The target was the CRP-like cAMP-binding protein of Novispirillum itersonii.

Target sequence: MRPYSDTPSTFERIGPRQYRVREGICLFREGQPGTGAFLIESGRVELTRKIRGSQTLLAVAGPGELIGEMALIDGEPRSATAITTVETILRAIPARDFCSQLQQLDPMTRMILRKMTRLVRRANDTLIFNPSTGQNDVNQ

Starting minibinder sequence: DDDFFDSLSEEELAAIKELIQLILKRAFAGEDSKKASFFLALAKQAKNKNESWEEYLKKMIEYVRR

Predicted starting complex, target first:
Amino acid sequence: MRPYSDTPSTFERIGPRQYRVREGICLFREGQPGTGAFLIESGRVELTRKIRGSQTLLAVAGPGELIGEMALIDGEPRSATAITTVETILRAIPARDFCSQLQQLDPMTRMILRKMTRLVRRANDTLIFNPSTGQNDVNQ
Amino acid sequence: DDDFFDSLSEEELAAIKELIQLILKRAFAGEDSKKASFFLALAKQAKNKNESWEEYLKKMIEYVRR
Repeated sequence: MRPYSDTPSTFERIGPRQYRVREGICLFREGQPGTGAFLIESGRVELTRKIRGSQTLLAVAGPGELIGEMALIDGEPRSATAITTVETILRAIPARDFCSQLQQLDPMTRMILRKMTRLVRRANDTLIFNPSTGQNDVNQ
Repeated sequence: DDDFFDSLSEEELAAIKELIQLILKRAFAGEDSKKASFFLALAKQAKNKNESWEEYLKKMIEYVRR
């Protein structure tokens, strides 16, 4: 009796782990545990962090890019909130599948990914931690 | 551990993000990018044990920025 909600879905499943998502939809929030990543097949996602009540743009992701990967690479919580800015087609990648694919990389490459992810997180934290030395936000 | 950046320039941060994406595209899409393959080969050579992570990552950043 309940295959559908009366509320319009913001995530339309169009295939296995493939979704059509409207503009303005939050895919994951800063501080949440990383349960998966998304491959953007079309569209645009902004990665933001809340600083003193305001969303600060950290990055923009487009087709062919993965988002949410940092939490899966280093095991730390989500570093940003991800919001679609246009209609976006995503493929969801569960953490188990993501980590299985990472294991196919040689150990050196996996270590490089971890180090680089750590640098990106620290760069983002530096913007928040030291607002007086830089801009209140940094557009790429 | 290896905290060699007090701050990164916007260009350096962008290059690191691009390199992460290049490596991930290879892992998940099977895309054999010449750029990604070249950086992986350099990575195996450059991180032999005696090179610091800072020296290693600076080389990776330089190649992405080219």

All structures and changes in binding were computed predictions, not measurements.

The first mutant, p.Ala43Glu + p.Met60Pro, replaced a binder alanine that grazed target Met108 and Ile112 and a methionine that rested on Ile112. When these mutations entered the starting design, the initial baseline, predicted binding declined. No reliable pose emerged. Proline may have disrupted the binder's fourth helix, or glutamate may have suited its nonpolar neighbours poorly.

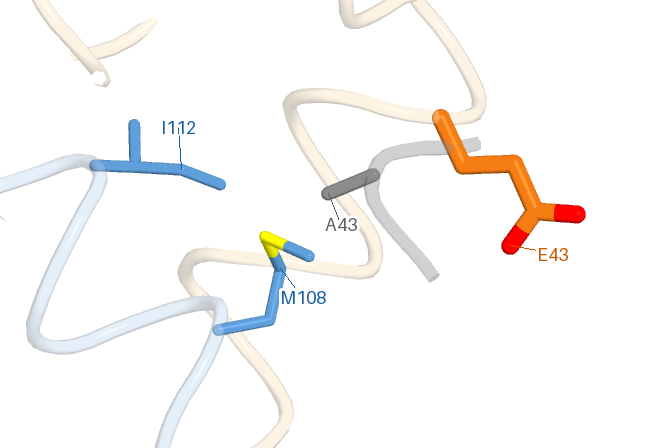
Binder p.Ala43Glu overlaid on the earlier pose near Met108 and Ile112, with the old side chain gray, the new orange and target residues blue. Dashes in these pictures mark polar contacts in a single prediction; the text follows the consensus of the predictions, so the two can differ.

In p.Asp2Trp + p.Leu24Phe + p.Phe28Lys, binder Asp2 had lacked a stable partner, Leu24 had touched target Leu66, Glu69 and Ile73, and Phe28 had touched Leu66, Ile93, Phe98 and Gln101. These mutations sent predicted binding far below the baseline. The binder could not be placed confidently, perhaps because added bulk and charge disturbed a largely hydrophobic patch.

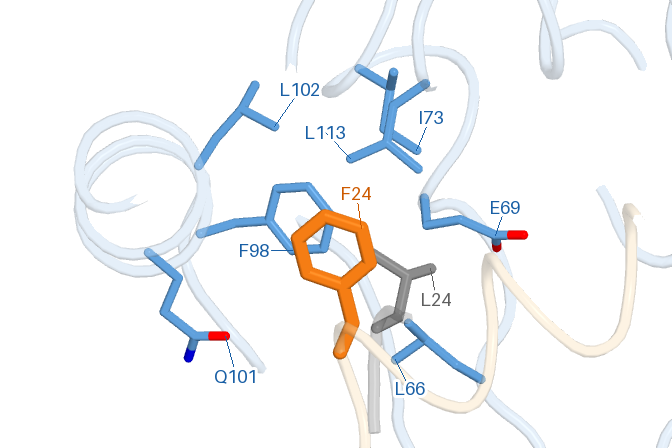
Binder p.Leu24Phe among target Leu66, Glu69, Ile73 and Phe98.

The mutant p.Phe5Tyr + p.Phe28Gly + p.Lys47Val altered Phe28 again, along with binder residues lying against target Leu119 (Phe5) and Met108 (Lys47). With these mutations, the binder was predicted to rank below the baseline. Its pose was uncertain; losing the Phe28 ring was a plausible but unisolated cause.

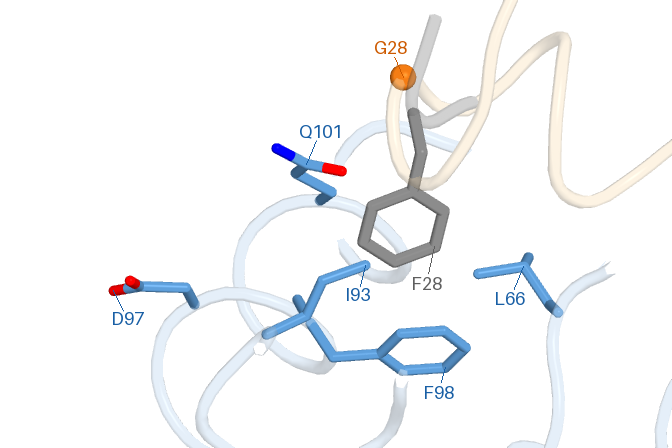
Binder p.Phe28Gly beside target Leu66, Ile93, Phe98 and Gln101.

In p.Leu8Phe + p.Leu24Asn + p.Leu57Gln, binder Leu8 had contacted target Leu119, Leu24 had occupied the Leu66 patch, and Leu57 had brushed Ile112, Lys115, Met116 and Leu119. In this binder, the combination greatly reduced modelled binding. No dependable pose resulted, and the polar amides probably substituted poorly for leucine packing.

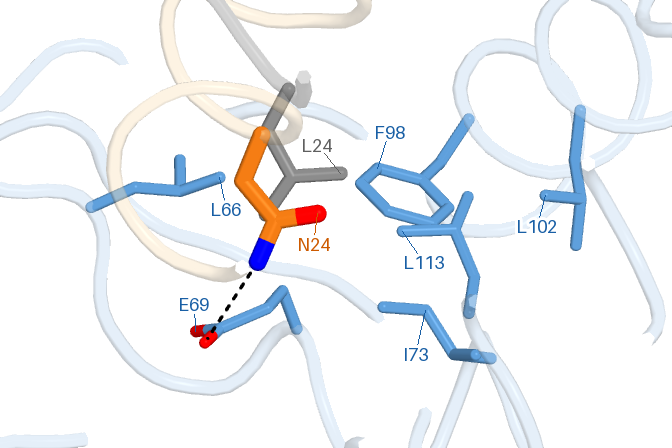
Binder p.Leu24Asn among target Leu66, Glu69 and Ile73.

On its own, p.Phe28Lys removed the binder ring that lay against target Leu66, Ile93, Phe98 and Gln101. The predicted consequence was much weaker binding than the baseline. Although no trustworthy pose was obtained, this isolated change suggested that the patch preferred an aromatic surface to a flexible, charged chain.

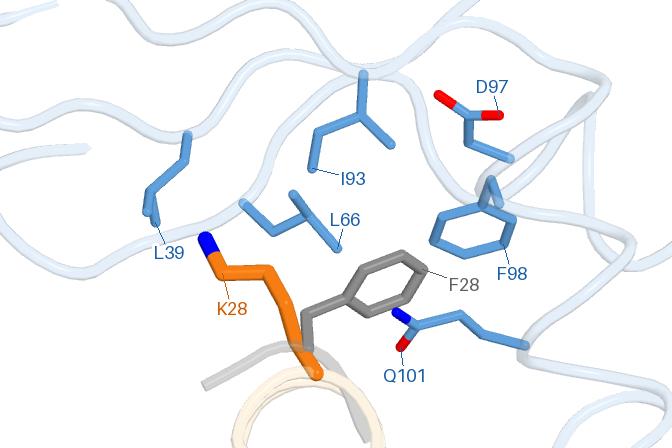
Binder p.Phe28Lys beside target Leu66, Ile93 and Phe98.

The single mutation p.Leu8Phe enlarged the binder loop residue touching target Leu119. In predicted binding, the mutant was essentially unchanged. Phenylalanine kept that contact, suggesting room for either hydrophobe. Binder Leu13 shifted from target Val120 to Leu119, while binder Phe39 gained Ile112 and Leu19 lost Met116.

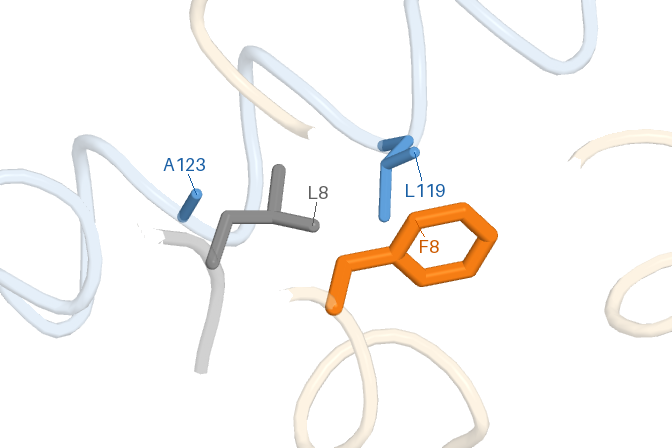
Binder p.Leu8Phe near target Leu119 and Ala123.

The pair p.Asp6Asn + p.Ala14Lys changed binder residues without persistent target contacts. When it was introduced into the baseline, predicted binding improved greatly, and both mutations were carried forward. Asn6 only grazed target Arg122 and Lys14 had no steady partner, while binder Leu24 gained target Phe98 and Leu13 lost Val120. These contacts did not explain so large a gain.

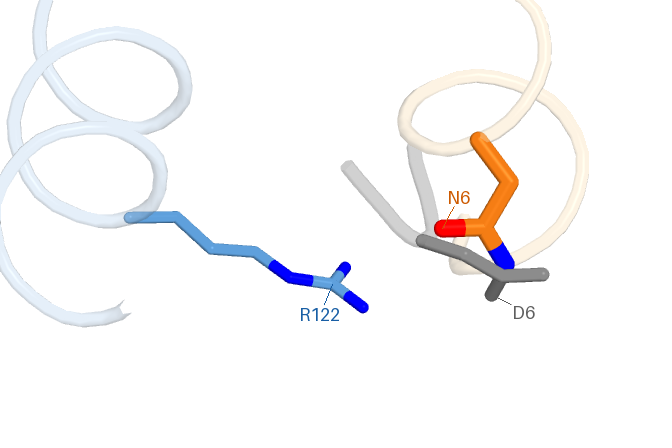
Binder p.Asp6Asn near target Arg122.

The mutation p.Ile20Lys replaced a second-helix binder residue seated on target Leu113 and Met116. It brought modelled binding down relative to the baseline. Lys20 retained Met116 and formed a salt bridge with target Glu69, while binder Leu24 traded target Phe98 for Leu113. The ion pair may not have repaid the cost of burying a charge.

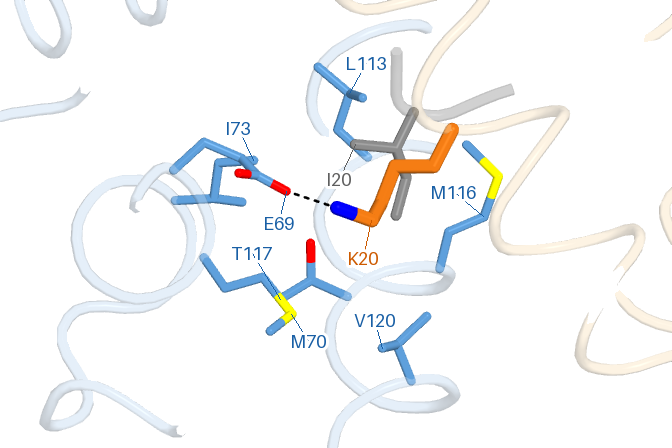
Binder p.Ile20Lys among target Glu69, Leu113 and Met116.

In p.Glu10Phe + p.Leu57Ile, binder Glu10 had made no lasting contact and Leu57 had touched target Met116. With this pair, the binder was predicted to rank alongside the baseline, which was retained. Phe10 reached target Ile128 and Phe129, and Ile57 touched Ile112 as well as Met116, so extra hydrophobic contact was apparently not sufficient.

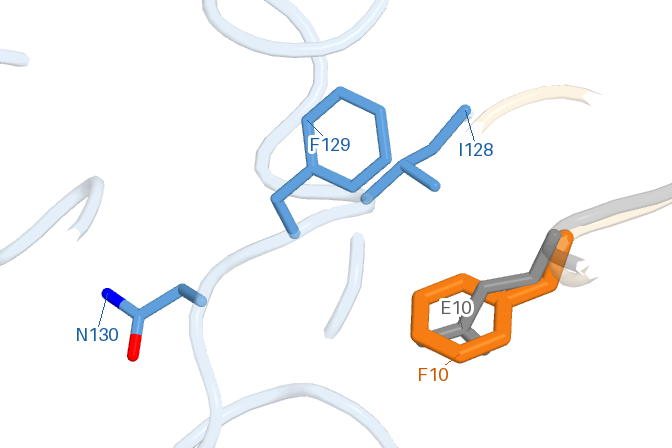
Binder p.Glu10Phe beside target Ile128 and Phe129.

The mutation p.Leu19Ile reshaped a second-helix side chain resting on target Met116. In this binder, it boosted predicted binding and joined the baseline. Ile19 still met Met116, while binder Glu10 gained target Ile128 and Ala43 gained Met108. Branching nearer the backbone may have adjusted how the helices sat on the target.

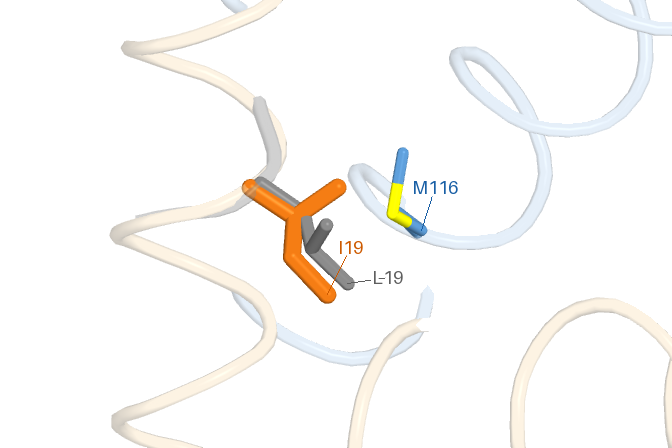
Binder p.Leu19Ile against target Met116.

Next, p.Lys47Tyr replaced a third-helix binder lysine that had no steady target contact in this baseline. The computed consequence was far worse binding. Tyr47 settled on target Met108, but despite gains elsewhere, binder Phe5 lost target Ala123 and Ile128, and Leu8 lost Leu119. The ring may have shifted the binder at the expense of its N-terminal packing.

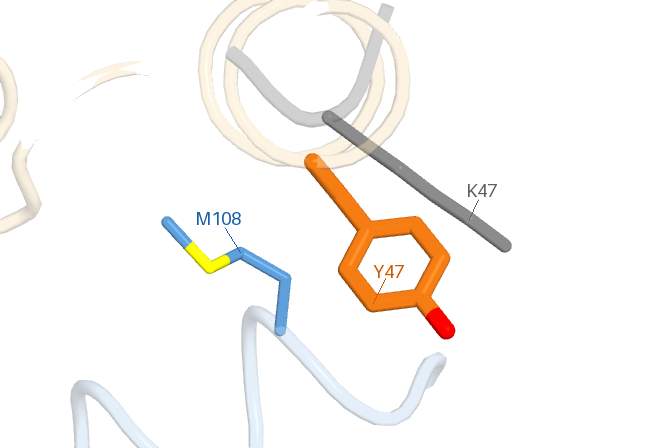
Binder p.Lys47Tyr beside target Met108.

In p.Glu51Trp + p.Trp53Leu, the binder's loop residue Glu51 had skimmed target Met108, and Trp53 had covered Met111, Ile112 and Lys115. As for predicted binding, the mutant was about level with the baseline and was not kept. Trp51 remained peripheral, and Leu53 held Met111 and Ile112, suggesting that a smaller hydrophobe could serve. Target Arg122 exchanged its salt bridge to binder Asp2 for a hydrogen bond to Asn6.

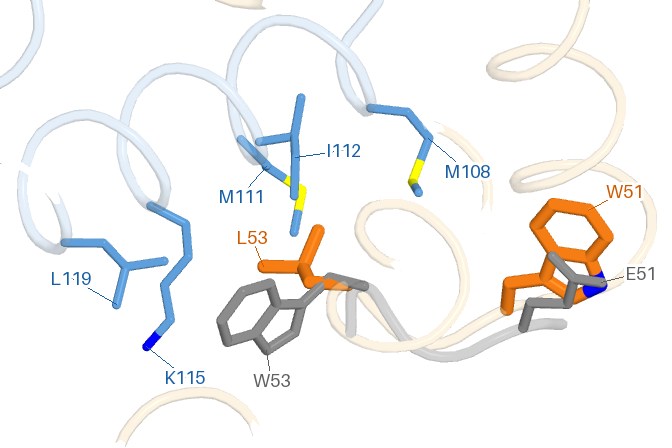
Binder p.Glu51Trp + p.Trp53Leu near target Met108, Met111, Ile112 and Lys115.

The mutation p.Leu13Ile altered a binder residue touching target Ala123, Ile128 and Phe129. When it was introduced, predicted binding held steady, and the baseline stood. Ile13 kept only Ala123, and binder Phe5, Glu10 and Lys14 also lost contacts with target Ile128 or Phe129, implying that this region tolerated looser packing.

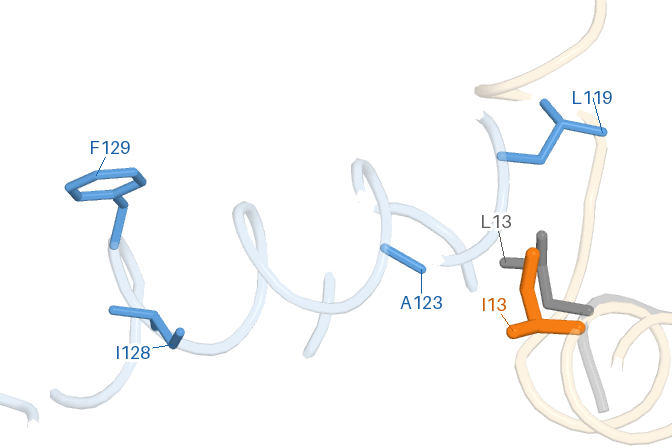
Binder p.Leu13Ile near target Ala123, Ile128 and Phe129.

In p.Asp2Asn + p.Leu8Gly + p.Glu10Arg, binder Asp2 had formed a salt bridge with target Arg122, Leu8 had touched Leu119, and Glu10 had touched Ile128 and Gln135. These mutations drove predicted binding sharply down from the baseline. None of the new residues held a contact, and binder Phe5 lost target Arg122, Ala123 and Ile128. Lost charge pairing and a more flexible loop could both have contributed.

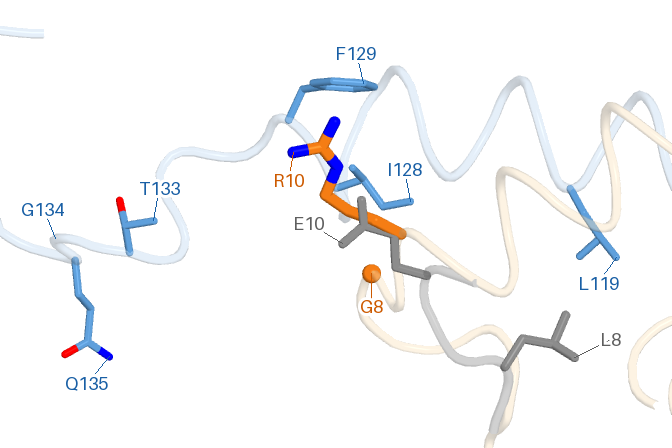
Binder p.Leu8Gly + p.Glu10Arg near target Leu119, Ile128 and Gln135.

The mutant p.Glu10Leu + p.Ile20Thr + p.Tyr56Val replaced binder residues touching target Ile128 and Gln135 (Glu10), Leu113 and Met116 (Ile20), and Met108 and Ile112 (Tyr56). With these mutations, the binder was predicted to rank above the baseline and replaced it. Leu10 lay against target Ile128 and Phe129, Thr20 only brushed its partners, and Val56 kept Ile112. Binder Leu24 gained target Ile73 and Leu113, and Ala43 gained Thr109. Smaller side chains may have allowed closer seating, but no single mutation could be credited.

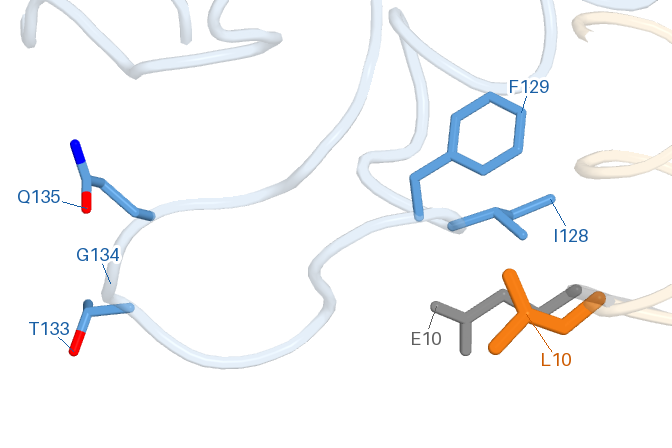
Binder p.Glu10Leu beside target Ile128, Phe129 and Gln135.

In p.Ala46Ser + p.Glu51Leu, binder Ala46 had rested on target Met108, which Glu51 scarcely reached. In this binder, the pair did not appreciably alter predicted binding and was not retained. Both positions met Met108 much as before, suggesting little added packing, while binder Leu24 lost target Ile73.

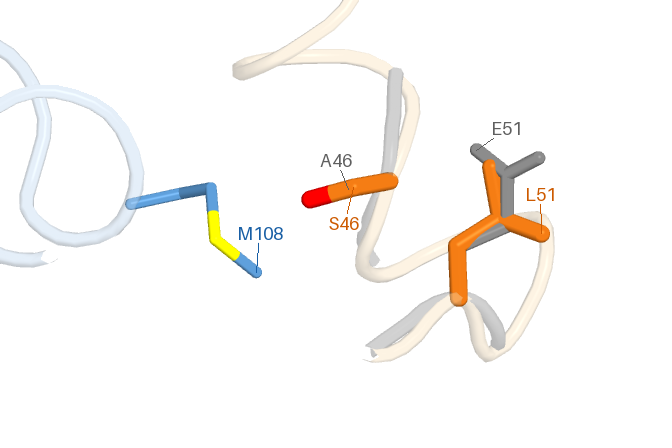
Binder p.Ala46Ser + p.Glu51Leu near target Met108.

The best design carried p.Asp6Asn + p.Glu10Leu + p.Ala14Lys + p.Leu19Ile + p.Ile20Thr + p.Tyr56Val. Its interface was modelled confidently, and its predicted binding far exceeded that of the start.

Final sequence: DDDFFNSLSLEELKAIKEITQLILKRAFAGEDSKKASFFLALAKQAKNKNESWEEVLKKMIEYVRR

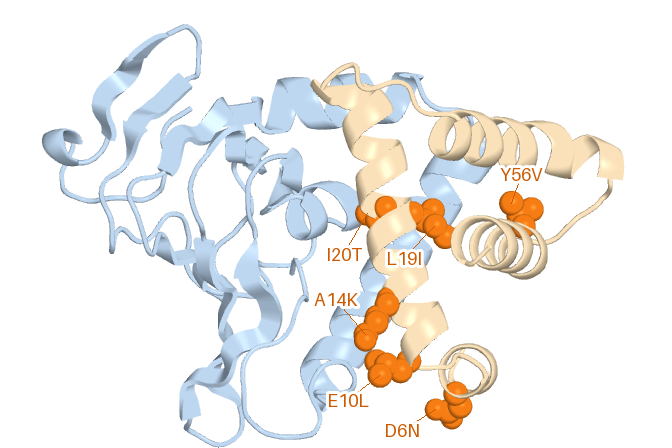
The final complex, with the target pale blue, the binder pale orange and side chains differing from the start as orange spheres.

Overall, the predictions favored a largely hydrophobic interface. Binder Phe28 and Leu24 covered the patch around target Leu66, Ile93 and Phe98, with the clearest evidence supporting the aromatic ring at 28. Nonpolar binder residues at 4, 5 and 8 covered target Leu119, aliphatic ones at 16, 19 and 57 met Met116, and hydrophobes at 53, 56 and 60 lined Met111 and Ile112. Isoleucine was preferred to leucine at 19. Binder Leu10, Leu13 and Lys14 lay against target Phe129, while polar contacts linked binder Asp2 to Arg122, and Lys17, Gln21 and Lys25 to the target backbone. Asn6 and Lys14 were strongly favored as a pair, for unclear reasons.

The predictions disfavored lysine at binder positions 20 and 28 and tyrosine at 47. Less certainly, because they were tested only in combinations, glycine at 8 or 28, replacement of Leu24 and proline in the fourth helix were also disfavored. A new salt bridge or hydrophobic contact did not in itself ensure better predicted binding.